# Reviewing a nanobody against gamma-glutamylcyclotransferase

The target is gamma-glutamylcyclotransferase from Allomuricauda, possibly a single domain of it. Enzymes of this family release 5-oxoproline from gamma-glutamyl compounds.

Target sequence: MPTVYVPMPKNCFPISLWPSGQNSKSSVNKFPNPLAYLFTYGTLQDLQVQQYVFGRILDGQPDFLLGFKKMENAVYGRYSLVIQTGKIEDKVEGKVYEVSEIDLKKADIYETSAYSRKIFPLESGLKAWVYVENSK

The binder is a nanobody, a single antibody domain that recognises its target mainly through three loops, CDR1 to CDR3.

Starting binder sequence: QVKLQESGGGLVQPGGSLRLSCASSVPNFSNYFFGWYRQAPGKQRELVAGIYNDGRTMYADSVKGRFTISRDDAKNTVFLQMNSLTTEDTAVYYCNAFDELDPSSPTYWGQGTQVTVSS

Computed backbone of the complex, before any changes:
């Protein structure tokens, strides 16, 4: 099944009331506890989705997931699919966010039980959680 | 104290072979990603081969078909078999590791082993 579609809840307000063009020049969040990185190439980049899932807008940095290729609109003409290719030059554009353990639990619910997360290397040198389809 | 220790580097003629080893004392070795990076003089360090905890591998195009990464979980050791070497493979080779399931554990680096391919 496609990895990234989740419907918005009926009580979600239109995104037009939210700031557009959120910039992320400050790469540090003020969390004193150990933080993790979460990389996503899908709907978790959408500000409306972030507000729904995390209760706030996250400060993301552009990055690339190494060793994967993105297949846009591969399933039912709608969902992107990533495949692990084993070629370091194959990479998927997305964003990396600093997240807490609580944030990760919320993201786990959003991504459903069909997916699990593993840590993968990013082009920037960071390592980050990435949600991958658990059927393989 | 966790250590990654590379060995097996040396001087070799073009067309020759070397086998690098990375002996590791990381806790829970089977959870770890291991990578081989190299850095030639005046160049940035680059990942050339990686092996995941489930045995899947990835390679840079420049080494695919010539280099093979492997792991021996019983011996806590990762290998890089390097065949058909050229002078462009001359570099310091570093072993790298991180726990795929625990983001709080650090990324580890070895001290490096020199590979020199010269005619």
């Amino acid at each position: 099944m496609p990895t990234v579609y989740v419907p918005m809840p009926k009580n979600c307000f239109p995104i037009s009331l939210w700031p557009s063009g959120q910039n992320s020049k400050s790469s540090v969040n003020k969390f004193p506890n150990p933080l993790a990185y979460l990389f996503t190439y899908g709907t978790l980049q959408d500000l409306q989705v972030q507000q729904y899932v995390f209760g706030r807008i996250l400060d993301g940095q552009p990055d690339f997931l190494l060793g994967f290729k993105k297949m846009e609109n591969a399933v039912y003409g709608r969902y992107s699919l990533v495949i692990q290719t084993g070629k370091i030059e194959d990479k998927v554009e997305g964003k990396v966010y600093e997240v807490s353990e609580i944030d990760l639990k919320k993201a786990d619910i959003y991504e459903t039980s069909a997916y699990s997360r593993k840590i993968f290397p990013l082009e920037s040198g960071l390592k980050a959680w990435v949600y991958v389809e658990n059927s393989k | 104290q966790v250590k990654l220790q590379e060995s097996g580097g040396g001087l070799v003629q073009p067309g020759g072979s070397l086998r690098l080893s990375c002996a590791s004392s990381v806790p829970n070795f089977s959870n770890y990603f291991f990578g081989w990076y190299r850095q030639a003089p005046g160049k940035q360090r680059e990942l050339v081969a990686g092996i995941y905890n489930d045995g899947r591998t990835m390679y840079a195009d420049s080494v695919k078909g010539r280099f093979t990464i492997s792991r021996d979980d019983a011996k806590n050791t990762v290998f890089l078999q390097m065949n058909s070497l050229t002078t462009e493979d001359t570099a310091v080779y570093y072993c790298n590791a991180f726990d795929e399931l625990d983001p709080s554990s650090p990324t580890y680096w070895g001290q490096g082993t020199q590979v020199t391919v010269s005619s």

Residues are numbered sequentially along each chain as shown, not by an antibody scheme.

All structures and contacts here are models, and every change in affinity is computed, not measured. Whether any of these designs binds in reality is unknown.

The starting design sits across neighbouring strands of the target and a nearby loop. CDR2 covers one side: binder Y52 lies against target F120 and P121, D54 forms a salt bridge with K118, R56 hydrogen-bonds to Q84, and M58 rests on G86 and I88. Next to M58, the backbone of Y59 pairs with the backbone of G86 and I88. CDR1 adds F33, against P121. CDR3 covers the other side, with F98 over I119, F120, P121 and K127, P103 among A36, I119 and W129, and the backbone of S105 hydrogen-bonded to K127. From the framework, L47 touches I88, while D61 makes a backbone hydrogen bond to E89 despite the like charges there.

Each mutant is compared with the working design, which is the starting design until a mutation is adopted.

## N53Q in CDR2

Lengthening this side chain by one carbon, N53Q is expected to leave affinity about unchanged, and the working design keeps N53. Neither the asparagine nor the glutamine has a steady contact with the target. The one difference is nearby, where binder R56 now comes close to target K118, another positive charge. With no direct contact made or broken at position 53, a neutral result is unsurprising.

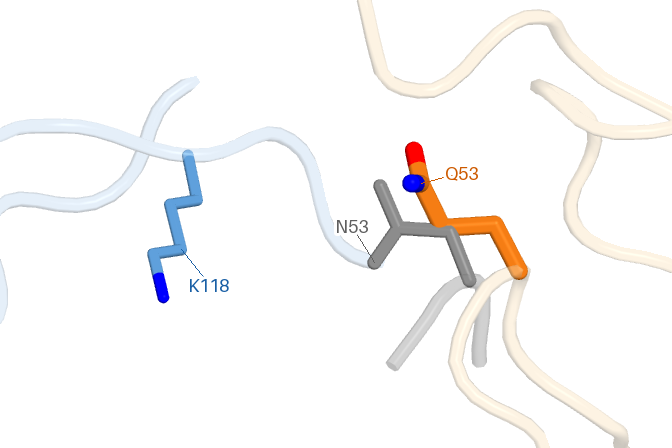
Close-up of N53Q near target K118, with the old side chain in gray, the new one in orange and the target's residues in blue. Here and below, any dashes link polar atoms that lie close in one sampled model; only those that persist from model to model count as bonds in the text.

## E100W in CDR3

This mutation swaps a negatively charged side chain for a large aromatic one, and predicted affinity falls sharply. E100 stays. In the working design, E100 only grazes target K118 and I119. The tryptophan mutant has no reliably modelled pose, so its contacts cannot be read. One possible reason is that the bulky, uncharged ring suits a spot beside a lysine less well than a compact acid does.

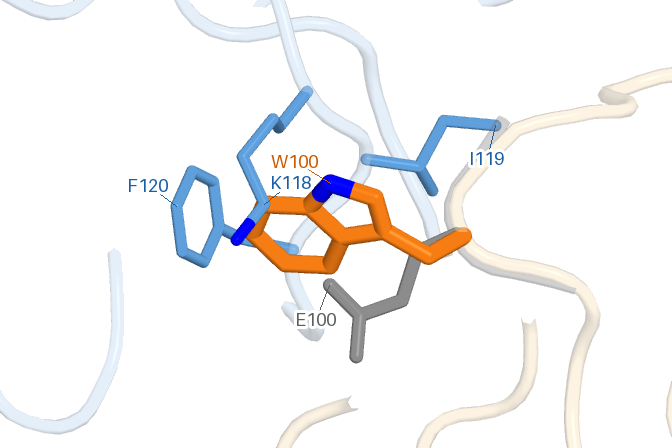
Close-up of E100W, with the mutant laid onto the earlier design's pose, near target K118, I119 and F120.

## T107I in CDR3

Replacing threonine with isoleucine near the end of CDR3 is expected to enhance affinity, so I107 joins the working design. T107 makes only slight contact with target K127, whereas I107 lies firmly against it. The backbone of P103, elsewhere in the same loop, also gains a hydrogen bond to K127. A likely contribution is that the larger, nonpolar side chain covers more of the lysine's hydrocarbon chain.

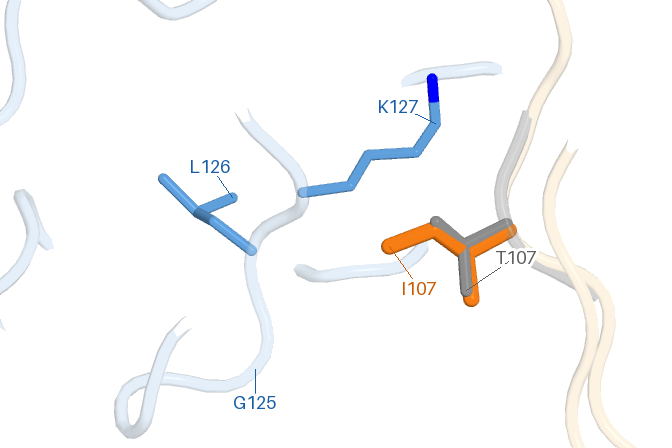
Close-up of T107I, with the old binder laid onto the new pose, near target G125, L126 and K127.

## R56H in CDR2

Here a long, charged side chain gives way to a shorter ring, and predicted affinity barely moves. The working design retains R56. The arginine hydrogen-bonds to target Q84; the histidine loses that bond but rests against the same glutamine. One interaction with Q84 seems to stand in for the other, which may be why the exchange comes out even.

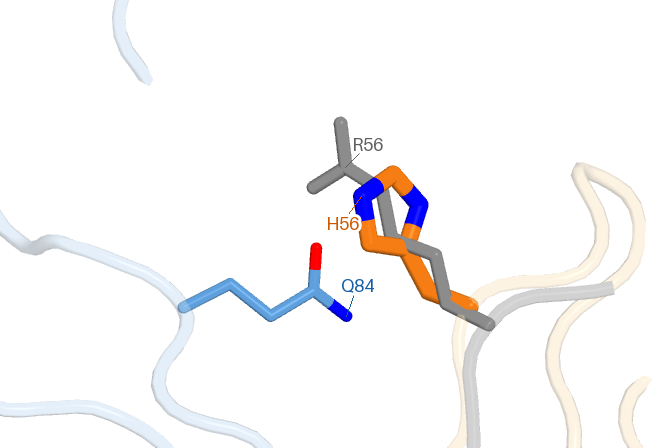
Close-up of R56H at target Q84.

## P103R in CDR3

Putting arginine in place of proline is expected to reduce affinity severely, and P103 remains. The proline nestles among target A36, I119 and W129, and its backbone hydrogen-bonds to K127. The arginine mutant cannot be placed with confidence, so the fate of those contacts is unknown. A plausible difficulty is fitting a long, positively charged side chain into a space that held a small one, with the like-charged K127 close by.

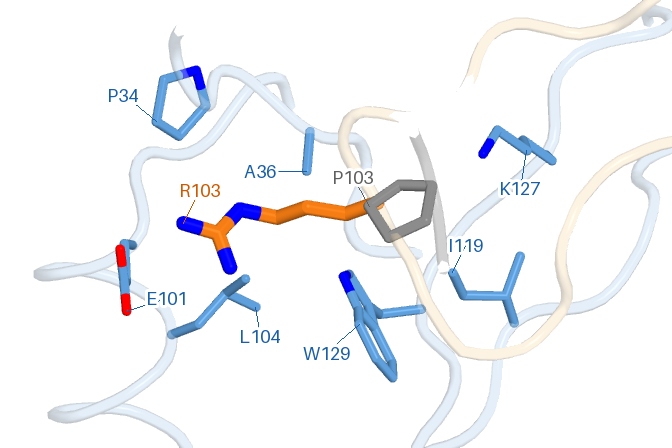
Close-up of P103R near target residues including A36, I119, K127 and W129.

## P103S in CDR3

At the same position, serine is expected to enhance affinity, and S103 enters the working design alongside I107. Serine gives up the proline's contact with target I119 but still touches A36 and W129, and its backbone keeps the hydrogen bond to K127. It also forms a new hydrogen bond with W129. In CDR2, binder N53 gains a hydrogen bond to K118. The small, polar side chain probably helps by bonding to W129 without needing much room.

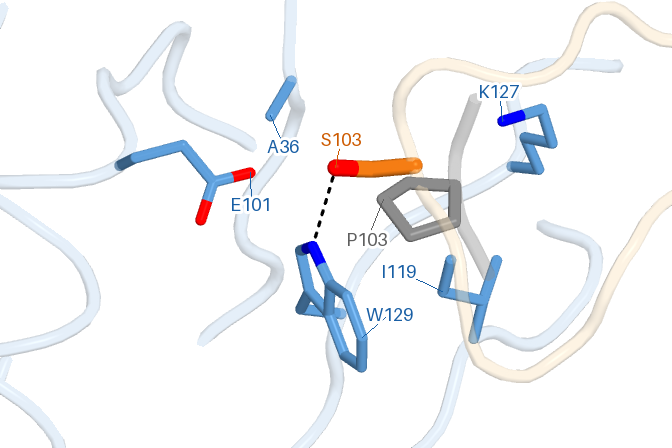
Close-up of P103S near target A36, I119, K127 and W129.

## I107V in CDR3

Trimming the new isoleucine by one carbon lowers predicted affinity, so the working design keeps I107. Valine still lies against target K127, as isoleucine does, and no other contact is recorded as changing. The smaller side chain may cover the lysine less fully, but the contacts themselves do not show why the mutant fares worse.

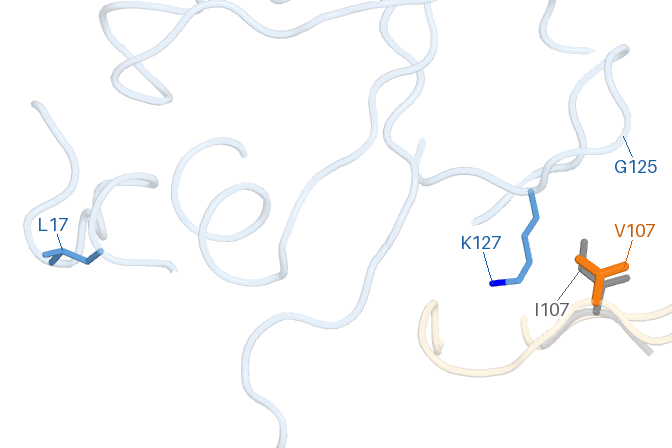
Close-up of I107V near target L17, G125 and K127.

## N53Y in CDR2

Exchanging asparagine for a large aromatic residue is expected to reduce affinity, and N53 stays. In the current working design N53 hydrogen-bonds to target K118, a contact that was absent when glutamine was tried. Y53 has no steady contact of its own. Binder E100, in CDR3, also loses its salt bridge with K118 and its packing against that residue. The bulk of tyrosine may disturb this shared arrangement around the lysine.

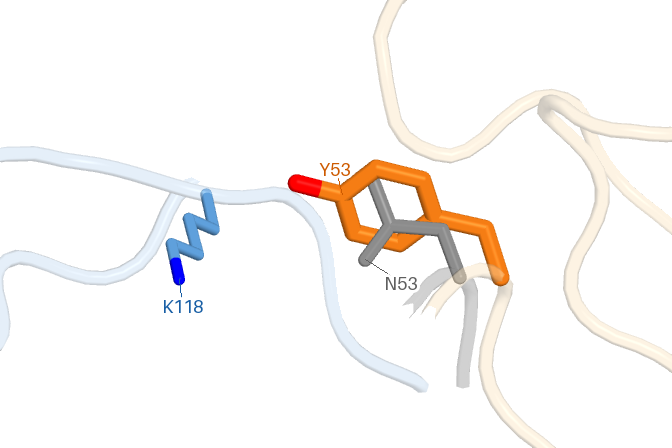
Close-up of N53Y near target K118.

## S105E in CDR3

Changing this small, neutral residue to glutamate causes a steep drop in predicted affinity. S105 is retained. Its role at the interface is a hydrogen bond from its backbone to target K127, and E105 preserves that bond. The losses lie elsewhere in CDR3: S103 no longer touches A36 or makes its backbone bond to K127, and E100 no longer rests against K118. Although an acid near a lysine sounds attractive, the added size and charge may unsettle the loop.

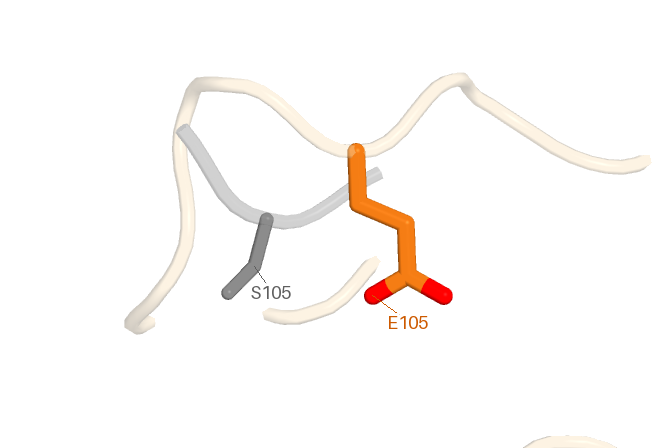
Close-up of S105E, where no target residue is close enough to be drawn.

## D54M in CDR2

Replacing aspartate with methionine is expected to reduce affinity, and the working design holds on to D54. The aspartate now makes only light contact with target K118, and M54 makes no steady contact at all. Neighbouring N53 loses its hydrogen bond to K118, while R56 gains packing against Q84. Removing a negative charge near a lysine is a reasonable explanation for the decline, even though D54 was not gripping K118 firmly.

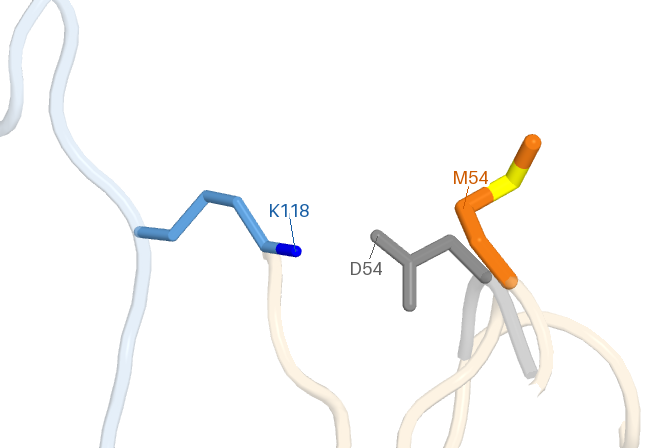
Close-up of D54M near target K118.

## I107A in CDR3

Cutting isoleucine back to alanine is expected to make little difference to affinity, and I107 stays. Alanine still touches target K127, but the backbone of S103 loses its hydrogen bond to the same lysine. This result complicates any simple rule about size: alanine is smaller than valine, yet valine was predicted to be worse. The contacts do not resolve that discrepancy.

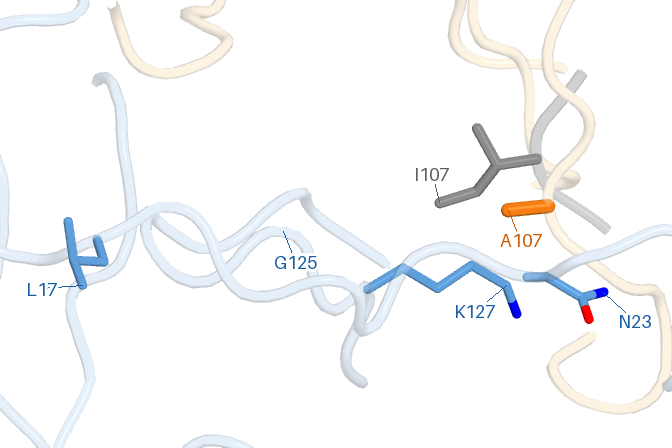
Close-up of I107A near target L17, N23, G125 and K127.

## S105D in CDR3

Aspartate, the shorter acid, also lowers predicted affinity here, though less drastically than glutamate. S105 remains. The backbone hydrogen bond from position 105 to target K127 again survives, and again S103 loses both its contact with A36 and its backbone bond to K127. Taken together, the two acids suggest that a negative charge at this position disturbs the loop, with the longer side chain doing more harm.

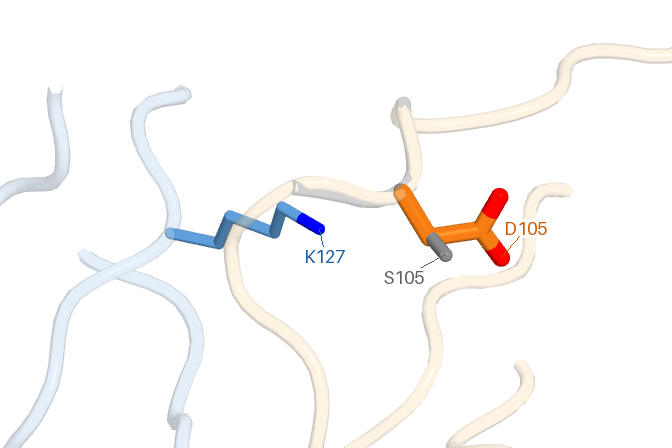
Close-up of S105D near target K127.

## E100F in CDR3

Phenylalanine in place of glutamate is expected to reduce affinity severely, so E100 is kept. The glutamate rests against target K118, forms a salt bridge with it and pairs through its backbone with I119. F100 keeps the packing and the backbone pairing but cannot form the salt bridge. N53 also loses its hydrogen bond to K118. New contacts from R56 to Q84 and from M58 to P121 evidently do not compensate. Losing the negative charge beside K118 is the likeliest problem.

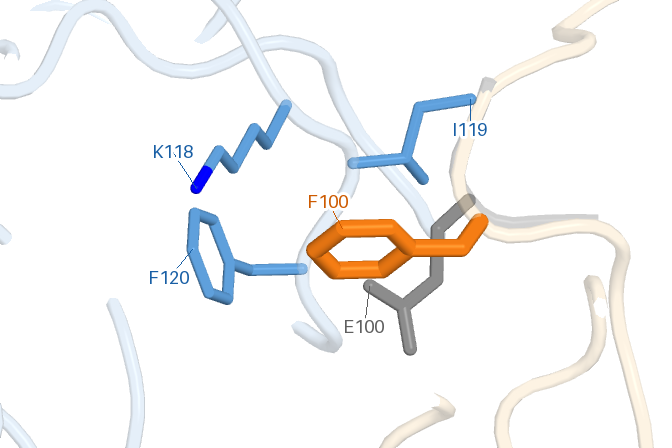
Close-up of E100F near target K118, I119 and F120.

## S103A in CDR3

Removing the serine's hydroxyl lowers predicted affinity, and S103 stays in place. Alanine still touches target W129, and its backbone still bonds to K127, but the hydrogen bond to W129 and the contact with A36 disappear. E100 also stops resting against K118. Since alanine is close to serine in size, the missing hydroxyl, and with it the bond to W129, is the natural suspect.

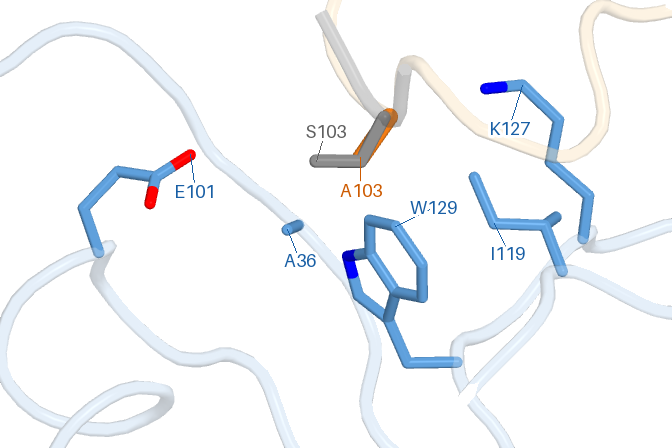
Close-up of S103A near target A36, I119, K127 and W129.

## Y52W in CDR2

Enlarging the aromatic side chain from tyrosine to tryptophan is expected to reduce affinity, leaving Y52 in the working design. Both residues lie against target F120, so the direct contact is maintained. Around it, N53 loses its hydrogen bond to K118 and E100 its packing against the same lysine. The extra bulk may push these neighbours out of position.

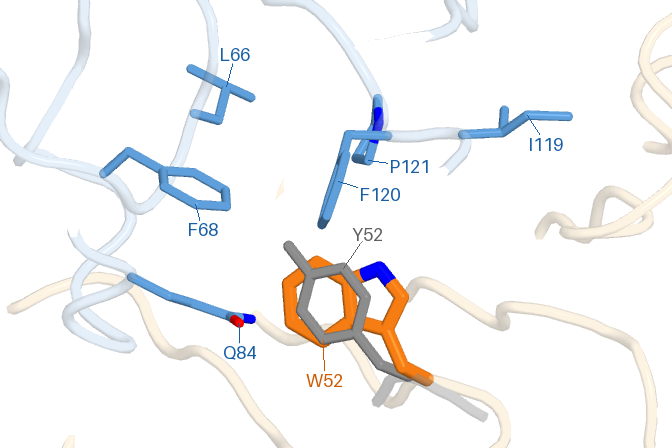
Close-up of Y52W near target residues including F68, Q84 and F120.

## M58V in CDR2

Swapping methionine for the shorter, branched valine leaves predicted affinity essentially level, and M58 is retained. Methionine rests on target G86 and I88; valine touches both and adds contact with K87 between them. Either nonpolar side chain appears able to cover this loop.

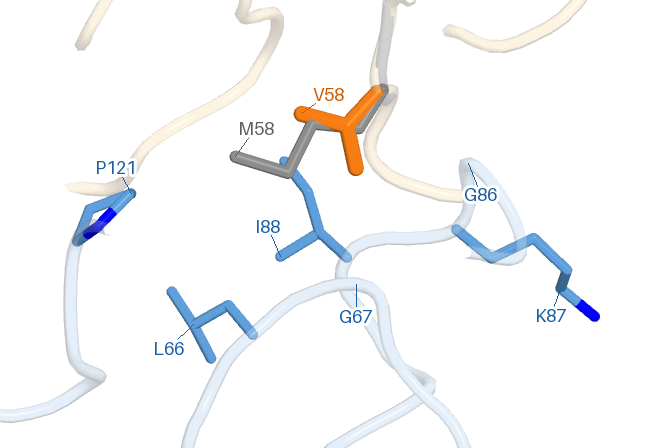
Close-up of M58V near target G86, K87 and I88.

## F98I in CDR3

Replacing the aromatic ring with a smaller, aliphatic side chain is expected to enhance affinity, and I98 is adopted. F98 spans target I119, F120, P121 and K127, whereas I98 touches only P121 and K127. E100 loses its salt bridge and packing with K118, and S103 its contact with A36; the one gain is Y52 against Q84. On contacts alone this mutant should look weaker, so they do not explain the result. A better fit for the smaller side chain is possible but not shown.

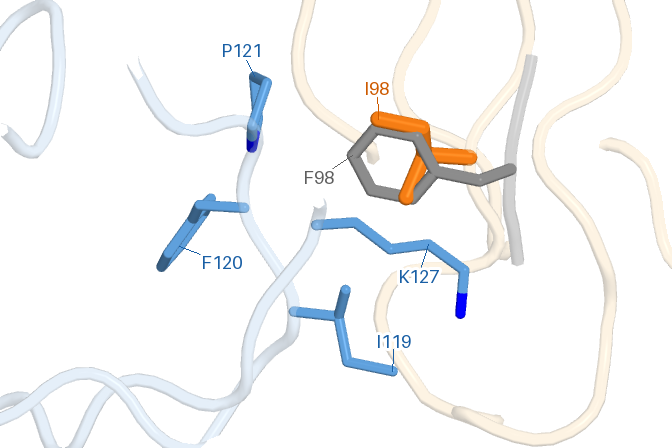
Close-up of F98I near target I119, F120, P121 and K127.

## The final design

The best design overall is the last working design, which carries T107I, P103S and F98I. Its predicted affinity is far above that of the starting design, and its interface is modelled with confidence.

Final binder sequence: QVKLQESGGGLVQPGGSLRLSCASSVPNFSNYFFGWYRQAPGKQRELVAGIYNDGRTMYADSVKGRFTISRDDAKNTVFLQMNSLTTEDTAVYYCNAIDELDSSSPIYWGQGTQVTVSS

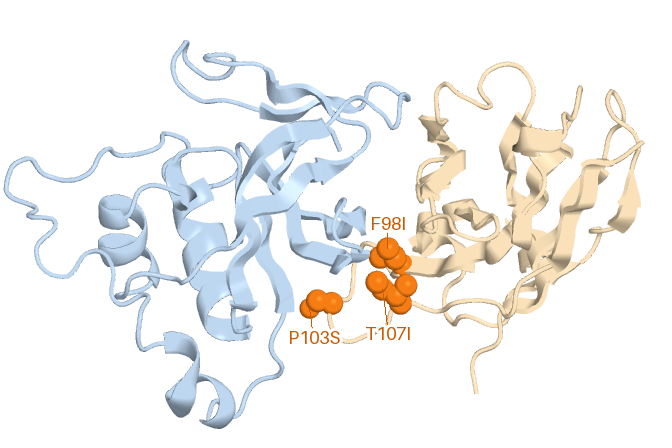
The whole final complex, with the target in pale blue, the binder in pale orange and the side chains that differ from the start as orange spheres.

## What this target wants from a binder

The predictions favor a CDR3 that lies closely along the strands holding K118, K127 and W129. Position 103 needs a small side chain that can hydrogen-bond to W129: serine is preferred to proline and alanine, and arginine should be avoided. Position 105 is best left as serine, whose backbone reaches K127; both acids are unfavorable. At 107, isoleucine improves on threonine, but alanine matches it and valine does not, so the ideal size is unsettled. At 98, isoleucine is preferred to phenylalanine, for reasons the contacts leave open.

Around K118, the predictions favor negative charge. Glutamate at 100 should not give way to a large aromatic residue, although its salt bridge is absent from the final model, where its backbone still pairs with I119. Aspartate at 54 is preferred to methionine. Asparagine at 53 tolerated glutamine in the starting design, but tyrosine is unfavorable.

The rest of CDR2 needs a tyrosine at 52, resting on F68, Q84 and F120, instead of the bulkier tryptophan. Position 56 needs a side chain that can engage Q84, and arginine and histidine score alike in the predictions. Position 58 needs a nonpolar residue over G86 and I88, where methionine and valine are equivalent. Above all, avoid bulk or charge that disturbs neighbouring contacts, even when the mutated residue keeps its own.